Reading a designed binder for a dynein light chain, one substitution at a time

The target is a dynein light chain from the red alga Galdieria, a small subunit of the dynein motor complex. The binder is a 76-residue miniprotein.

Target sequence: MASSEINNHHQEEQPFKESSSRESNDKFDQAYAESVAKEIIESTVGEEKYEHTKTVEWTNQMCEKILAKLLELQKPFKYIVSCSLLQKKGAGFHTATTCYWDAECDQCCTIKHETKHLHVICTIYAVSIH
Starting binder sequence: QRAASAFSFGGLTEEELERLFRRLFEDLLDEEQMEEFLRSVRSALRSGRPEVSVVFQAPNEDGVAVINIKFAVRSQ

A model of the two together, with the target as the first chain:
Amino acid sequence: MASSEINNHHQEEQPFKESSSRESNDKFDQAYAESVAKEIIESTVGEEKYEHTKTVEWTNQMCEKILAKLLELQKPFKYIVSCSLLQKKGAGFHTATTCYWDAECDQCCTIKHETKHLHVICTIYAVSIH
Amino acid sequence: QRAASAFSFGGLTEEELERLFRRLFEDLLDEEQMEEFLRSVRSALRSGRPEVSVVFQAPNEDGVAVINIKFAVRSQ
């Protein structure tokens, strides 16, 4: 927490830590994110049917828990978490591959989970912070 | 050359975020729903709150989808 207030010059909590800016620190851990998201999704929705009020609450819980788990890694990323829940009525959710603004610089993953009653799709997008 | 934006999330501008969300949900939302959804996103981004949280429901003849988006922007 730099005391940026003064920059009085000698508040030099400078974040010079090299948290080892090697590739391993700059890599979004897709496998971990997928594993964590899948577990959270499964424990949240279980095998229940679509219900308007519960479905909204489940998506909130999933987003909050997934985001919290990713932030615990303390990697130099910010994360966008999107969780969508679709009632299964025979219509398919069509997803194209969805990382399209700058695939090499940005890292995303999509986790699809299906129960008897629901499709759940979670997309995580990691944005590097320098 | 892009101008400084009022909003930034890890280097992404508001416009870039809207394009991401349009791409993510273009197969799920029709154009009217997409416009409504993006208005809700834009409002959340401009609210000044440290966290963006948007919930949107898209009923259609094939079923109902609930979309939830959450990310922390910054503290104020």

Every structure here is modelled, and every verdict on binding is a prediction drawn from a score of the modelled interface, not a measurement.

The site centers on an exposed target strand, Lys78 to Gln87. On one side lies a helix offering Val56, Thr59, Cys63, Glu64 and Leu67; on the other are loop residues such as His94, Tyr100 and Trp101. The starting binder lays its own strand, residues 64 to 70, along the target strand through backbone hydrogen bonds. Its first helix and the loop before it cover Ile80, Trp101, Tyr125 and Val127. Each candidate below alters the incumbent, the best design so far.

1. What happens if the incumbent takes Gly10Ala in a loop, Leu17Val in the first helix and Val66Phe in the pairing strand? The candidate scores far below the incumbent, which stays. Val66 had packed against target Thr55, Val56 and Thr59, while Gly10 and Leu17 made only light contacts. The model no longer settles on a trustworthy pose, so new contacts cannot be read. Phenylalanine's extra bulk at 66 may be one difficulty.

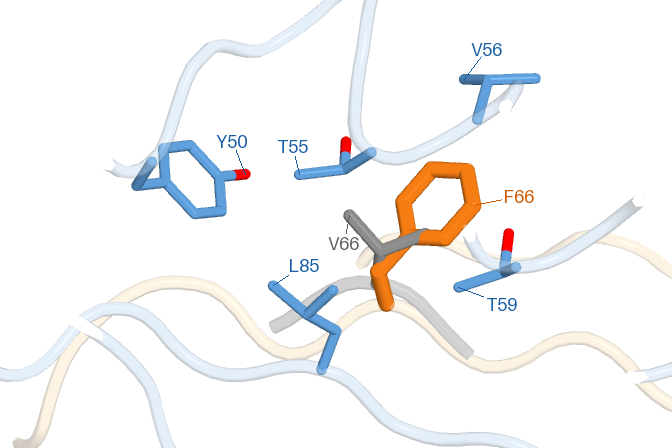
Val66Phe on the binder, with the old side chain gray, the new one orange, and target residues Tyr50, Thr55, Val56, Thr59 and Leu85 blue. Only one of the repeated predictions is pictured each time, with dashes for its possible hydrogen bonds; some don't hold up in repeat predictions, and the text doesn't count them.

2. Now take three strand substitutions: Gln57Glu, Lys70Arg and Ala72Asn. Does the interface gain? The candidate is expected to be a stronger binder and becomes the incumbent. Residue 57 goes from grazing target Val56 to packing on it and on His52, with a hydrogen bond to His52. Arg70 keeps lysine's contacts with Cys63, Glu64 and Leu67, and Asn72 adds only light touches. An acidic side chain plausibly suits the neighborhood of a histidine, though the three changes share the credit.

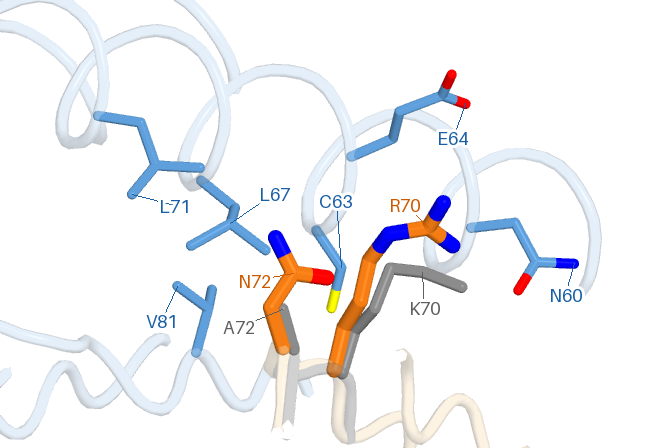
Lys70Arg and Ala72Asn on the binder, near target Asn60, Cys63, Glu64, Leu67, Leu71 and Val81.

3. Consider Asp27Glu in the helix with Val64Gln and Ala65Val in the strand. Is this trio an improvement? It is superior by the score, and it replaces the incumbent. Residue 64 still packs on target Tyr50, and its backbone gains a further hydrogen bond to Gln87. Residue 65 moves from a light touch to packing on Leu86, while Glu27 only grazes Thr95 and Thr97. Valine offers Leu86 more nonpolar surface than alanine, which may help, but no single change can be credited.

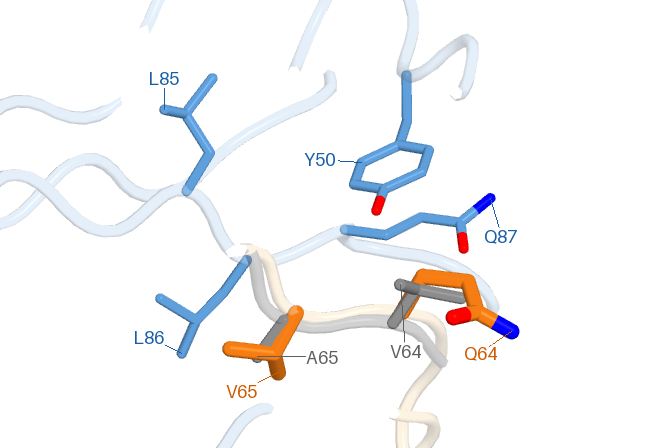
Val64Gln and Ala65Val on the binder, near target Tyr50, Leu85, Leu86 and Gln87.

4. Can the strand accept Asn68Gln, Ile69Ser and Phe71Thr together? The calculation strongly disfavors this candidate, and the incumbent stands. Asn68 had hydrogen-bonded to target Thr59 and Asn60, Ile69 had packed on Ser82, and Phe71 on Ile80. No dependable arrangement replaces them. Serine and threonine are smaller and more polar than the residues they replace, a likely handicap beside Ile80.

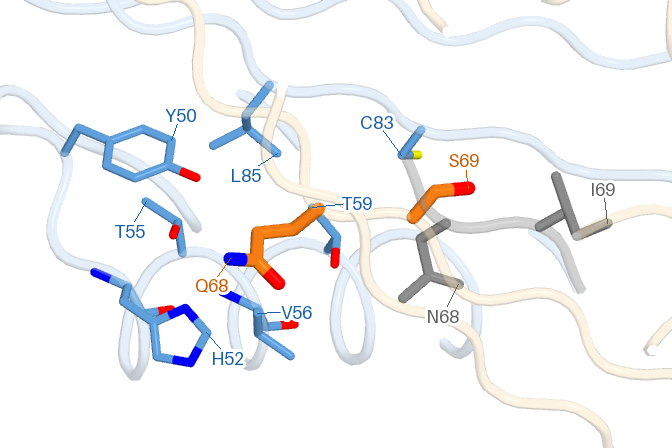
Asn68Gln and Ile69Ser, with the variant laid onto the earlier design's pose, near target Tyr50, His52, Thr55, Val56, Thr59, Cys83 and Leu85.

5. Suppose the helix takes Leu20Glu and Phe25Met while the strand takes Glu57Gly. How does that compare? Far below the incumbent, which is kept. Leu20 had packed on target Trp101, Phe25 had brushed Ser82 and Ser84, and Glu57 had hydrogen-bonded to Tyr50 and His52. The modelled pose is now too uncertain to interpret. A charged side chain facing Trp101 is a reasonable suspect, but glycine also removes everything Glu57 offered.

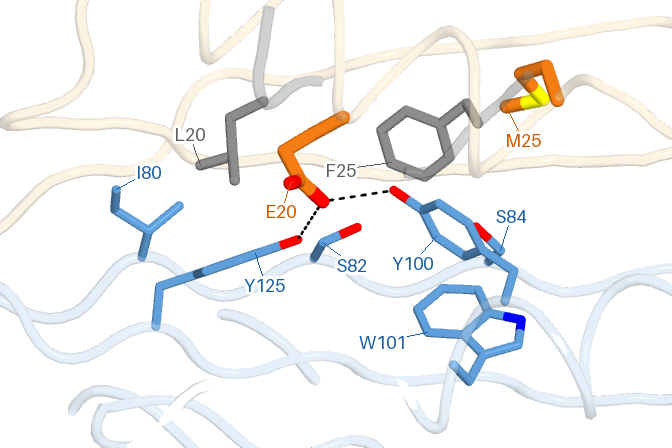
Leu20Glu and Phe25Met on the binder, near target Ile80, Ser82, Ser84, Tyr100, Trp101 and Tyr125.

6. What of Phe9Met and Asp62Val in loops, plus Val65Trp in the strand? This candidate is expected to be a much weaker binder, so nothing is carried forward. Phe9 had covered target Lys78, Ile80 and Val127; Asp62 had packed on Gly92 and paired backbones with Lys89; Val65 had packed on Leu86. The prediction offers no reliable placement for the replacements. Tryptophan is far larger than valine and may not fit at 65.

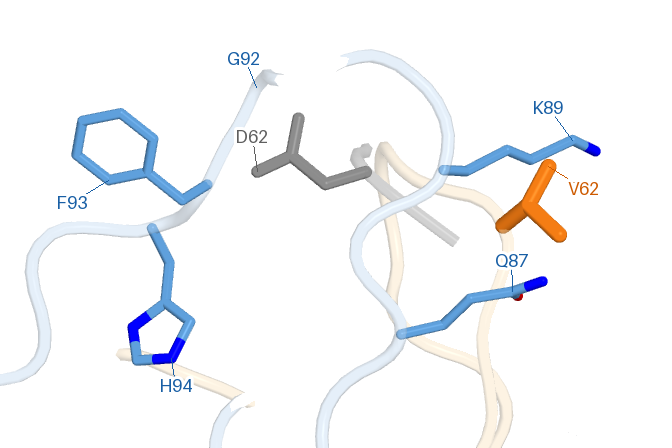
Asp62Val, with the variant laid onto the earlier design's pose, near target Gln87, Lys89, Gly92, Phe93 and His94.

7. Do Leu20Met and Glu26Arg in the helix, with Gln64Lys in the strand, shift the balance? Hardly: the candidate scores level with the incumbent, which remains. Met20 packs on target Ile80 and Tyr125 as well as Trp101. Residue 26 has no steady target contact in either form, and residue 64 keeps its packing on Tyr50 and its backbone bonds to Gln87. Methionine is nonpolar like leucine, which may explain why position 20 accepts it.

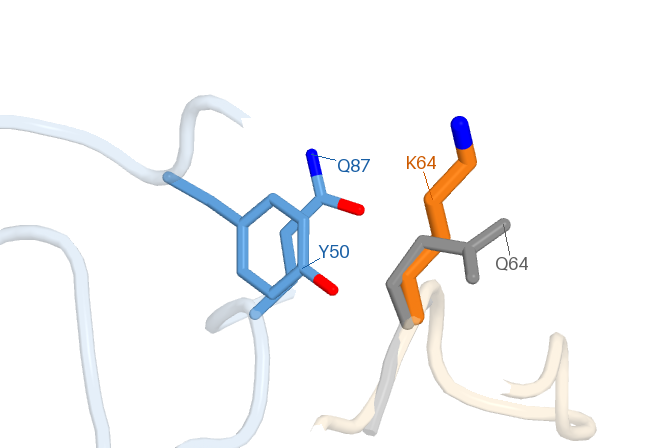
Gln64Lys on the binder, near target Tyr50 and Gln87.

8. What follows from Leu20Phe in the helix and Arg70Glu and Phe71Trp in the strand? A score far below the incumbent's, so the older design stays. The binder is modelled in a different pose: Phe20 packs on target Ile80 and Tyr125, Glu70 only grazes Val56 and Asn60, and Trp71 has no steady partner. Replacing a positive charge with a negative one probably does not suit a site that includes target Glu64.

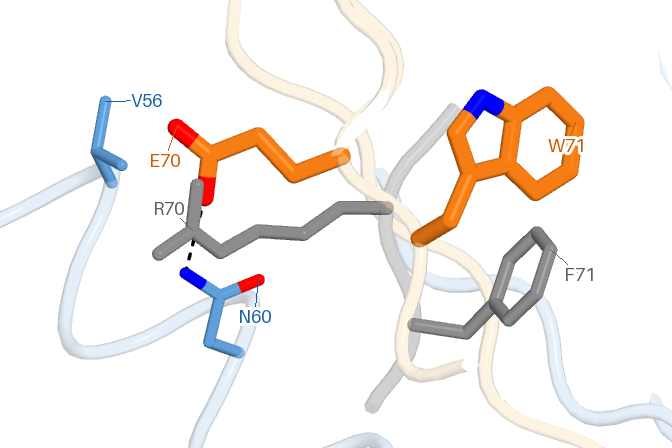
Arg70Glu and Phe71Trp, with the old binder laid onto the new pose, near target Val56 and Asn60.

9. Would Leu28Met in the helix, with Val65Ala and Arg70Met in the strand, be tolerated? By the score it is greatly inferior, and the incumbent holds. Met28 merely brushes target Leu86 and Thr97, where Leu28 had packed on Leu86 and His94. Ala65 still packs on Leu86, and Met70 keeps arginine's contacts. Elsewhere, Glu57 loses its hydrogen bond to Tyr50. Methionine lacks arginine's charge near Glu64, a possible cost that the contacts alone do not show.

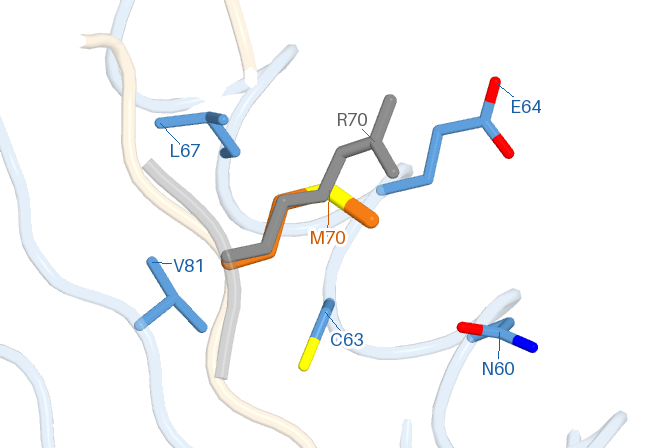
Arg70Met on the binder, near target Asn60, Cys63, Glu64, Leu67 and Val81.

10. How does the incumbent compare with a version carrying Leu20Met, Gln64Ala and Ile69Val? The two are about equal by the calculation, and the incumbent stays. Met20 again packs on target Ile80, Trp101 and Tyr125. Ala64 retains the packing on Tyr50 and the backbone bonds to Gln87, and Val69 still packs on Ser82. Backbone bonds need no particular side chain, which may be why residue 64 is so adaptable.

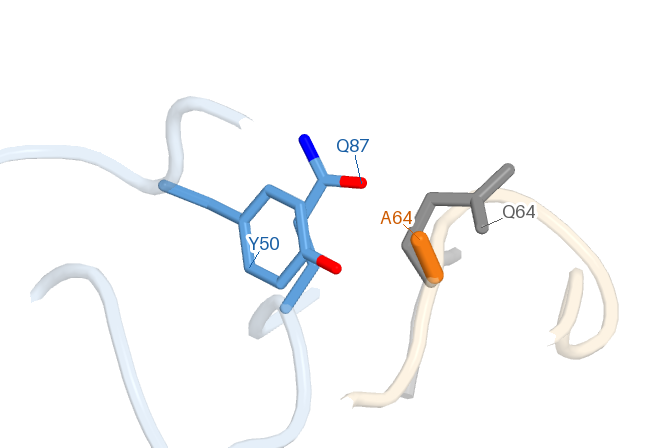
Gln64Ala on the binder, near target Tyr50 and Gln87.

11. Next come Glu27Asn in the helix, Asp62Glu in a loop and Val66Ile in the strand. Up, down or level? Essentially level, so the incumbent is unchanged. Asn27 gains a hydrogen bond to target Thr98, and Ile66 adds Thr55 to valine's partners, Tyr50, Val56 and Thr59. Against that, Glu62 no longer packs on Gly92, and Glu57 no longer packs on His52. Isoleucine is only slightly larger than valine and equally nonpolar, which fits its acceptance.

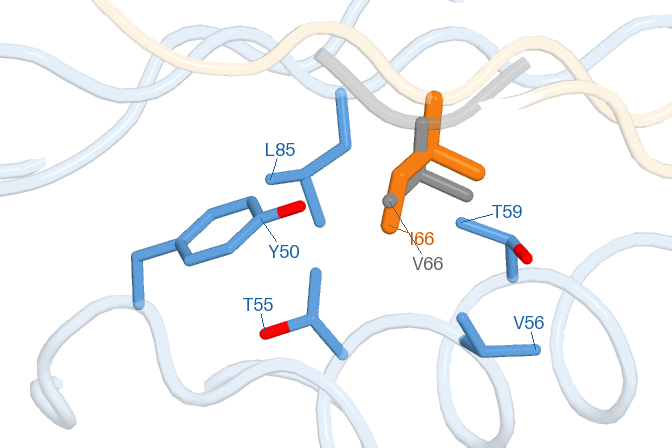
Val66Ile on the binder, near target Tyr50, Thr55, Val56, Thr59 and Leu85.

12. Can the binder absorb Leu20Phe and Arg23Lys in the helix and Ile67Phe in the strand? The calculation disfavors it by a wide margin, leaving the incumbent in place. The pose changes. Phe20 trades target Trp101 for Ile80 and Tyr125, Lys23 only skims Tyr100, on which Arg23 had packed, and Phe67 lightly touches Ala96 and Thr97 instead of Cys83 and Ser84. The added bulk at 20 and 67 may be hard to house.

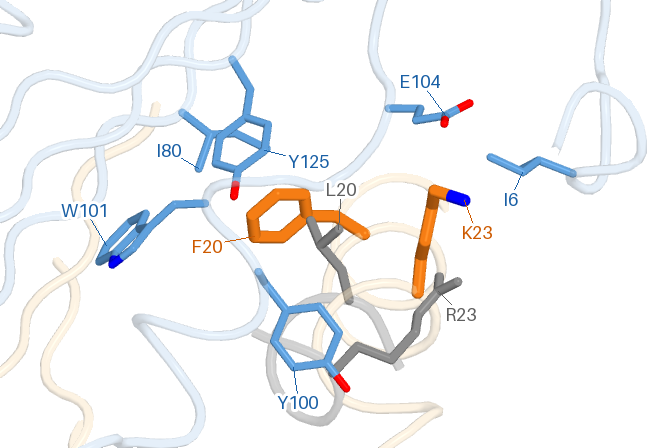
Leu20Phe and Arg23Lys on the binder, near target Ile6, Ile80, Tyr100, Trp101, Glu104 and Tyr125.

13. Is Phe9Tyr in the loop, alongside Arg70Ala and Phe71Tyr in the strand, a mild enough set? No: it is expected to be a far weaker binder, and the incumbent continues. Phe9 and Phe71 had both packed on target Ile80, and Arg70 on Cys63, Glu64 and Leu67. No pose emerges with confidence. Tyrosine keeps the aromatic ring but adds a polar hydroxyl, perhaps unwelcome near Ile80, while alanine gives up arginine's reach and charge.

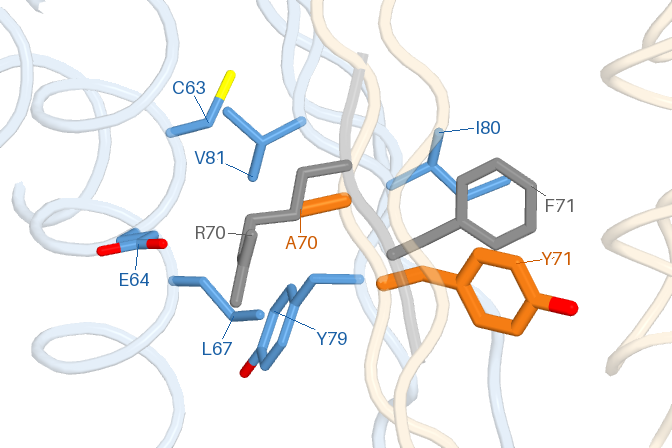
Arg70Ala and Phe71Tyr on the binder, near target Cys63, Glu64, Leu67, Tyr79, Ile80 and Val81.

14. What do Phe25Tyr in the helix and Glu57Met and Ile67Val in the strand bring? A score far under the incumbent's, which is retained. Tyr25 gains hydrogen bonds to target Ser82 and Ser84, yet Met57 loses those that Glu57 made to Tyr50 and His52, packing on His52 and Val56 instead. Val67 still makes only light contacts. Nonpolar methionine cannot replace glutamate's hydrogen bonds, which may outweigh the gain at 25.

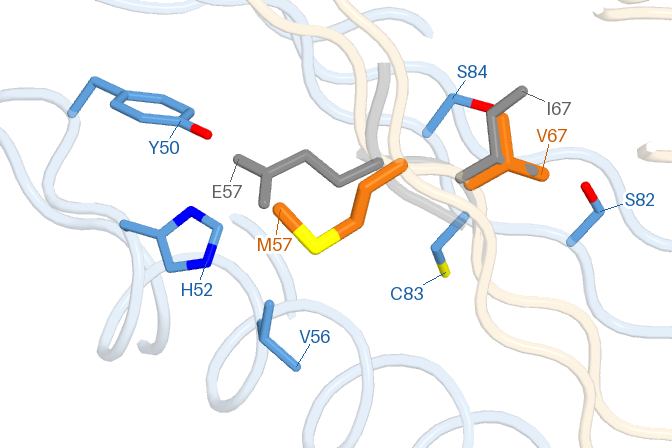
Glu57Met and Ile67Val on the binder, near target Tyr50, His52, Val56, Ser82, Cys83 and Ser84.

15. How does the strand fare with Val66Thr, Ile67Asn and Phe71Lys? Very poorly by the score, and the incumbent is untouched. Val66 had packed on target Tyr50, Val56 and Thr59, and Phe71 on Ile80, while Ile67 touched Cys83 and Ser84 lightly. The model cannot place this version convincingly. All three substitutions add polarity, and a charged lysine next to Ile80 looks especially unsuitable.

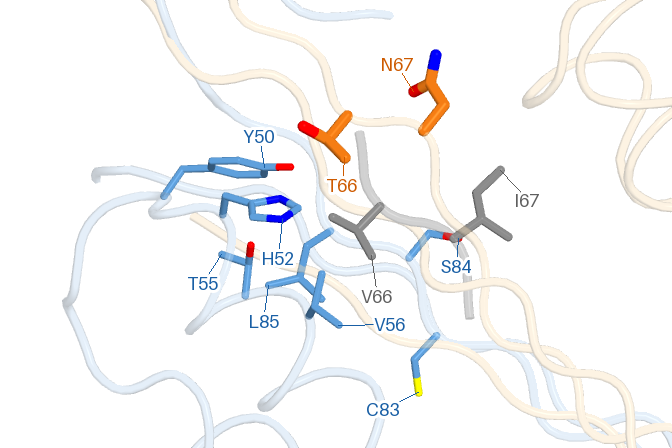
Val66Thr and Ile67Asn, with the variant laid onto the earlier design's pose, near target Tyr50, His52, Thr55, Val56, Cys83, Ser84 and Leu85.

16. Could new hydrogen bonds repay Phe9Arg, Val66His and Ile67Asn? Not by this calculation, which ranks the candidate far lower; the incumbent remains. His66 does bond to target Thr59, and Asn67 to Ser84. But the pose shifts, Arg9 finds no steady contact where Phe9 had covered Lys78, Ile80 and Val127, and Leu28 no longer packs on Leu86. Arginine's charge is a poor match for Ile80 and Val127, one plausible reason.

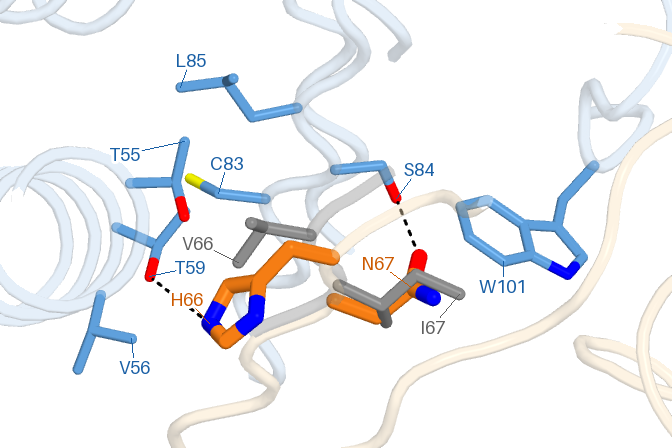
Val66His and Ile67Asn on the binder, near target Thr55, Val56, Thr59, Cys83, Ser84, Leu85 and Trp101.

17. Finally, what becomes of Leu28Ala in the helix with Val66Ile and Arg70Gln in the strand? The candidate lands far below the incumbent, which is kept. Ala28 only grazes target Trp101, giving up Leu86 and His94. Gln70 keeps Cys63 and Glu64 but not Leu67, and Ile66 packs much as it did in an earlier, level-scoring candidate. Suspicion therefore falls more on 28 and 70, where alanine is small and glutamine uncharged.

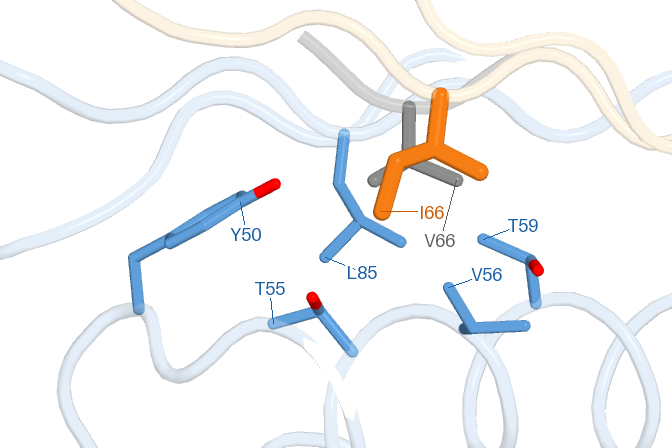
Val66Ile on the binder, near target Tyr50, Thr55, Val56, Thr59 and Leu85.

The best design overall is the candidate from the third paragraph, with Glu27, Glu57, Gln64, Val65, Arg70 and Asn72. It is predicted to bind more strongly than the starting design.

Final binder sequence: QRAASAFSFGGLTEEELERLFRRLFEELLDEEQMEEFLRSVRSALRSGRPEVSVVFEAPNEDGQVVINIRFNVRSQ

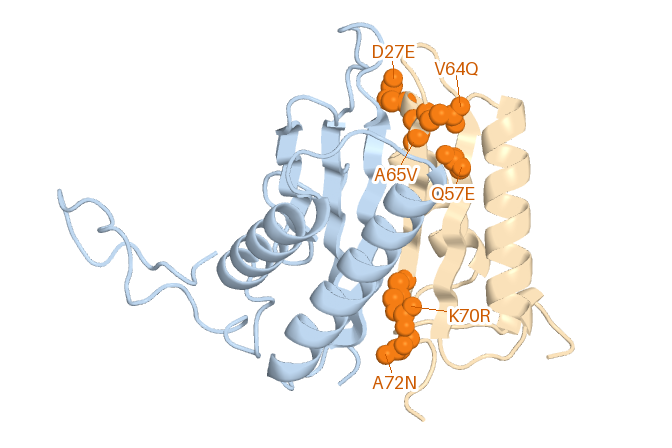
The whole final complex, with the target pale blue, the binder pale orange, and the side chains that differ from the start shown as orange spheres.

What does this target want from a binder? The predictions favor a strand paired with target residues 81 to 87, flanked by nonpolar side chains. Phenylalanine is the best choice seen at 9 and 71, near target Ile80; every replacement tried there came in a candidate that scored far lower. Position 20 accepts leucine or methionine, while glutamate and phenylalanine appeared only in poor candidates. Leucine is the safer choice at 28, and valine or isoleucine at 66.

Polar groups have their places too. The predictions favor glutamate at 57, near target Tyr50 and His52, and arginine at 70, near Glu64. Asparagine at 68 bonds to Thr59 and Asn60, and its one replacement, glutamine, came in a failed group. Position 64 is forgiving, taking glutamine, lysine or alanine.

What to avoid, then, is charge or added polarity near Ile80, a negative charge at 70, and large aromatics at 65 or 66. Because substitutions came in threes, these remain leanings rather than proofs for any single residue.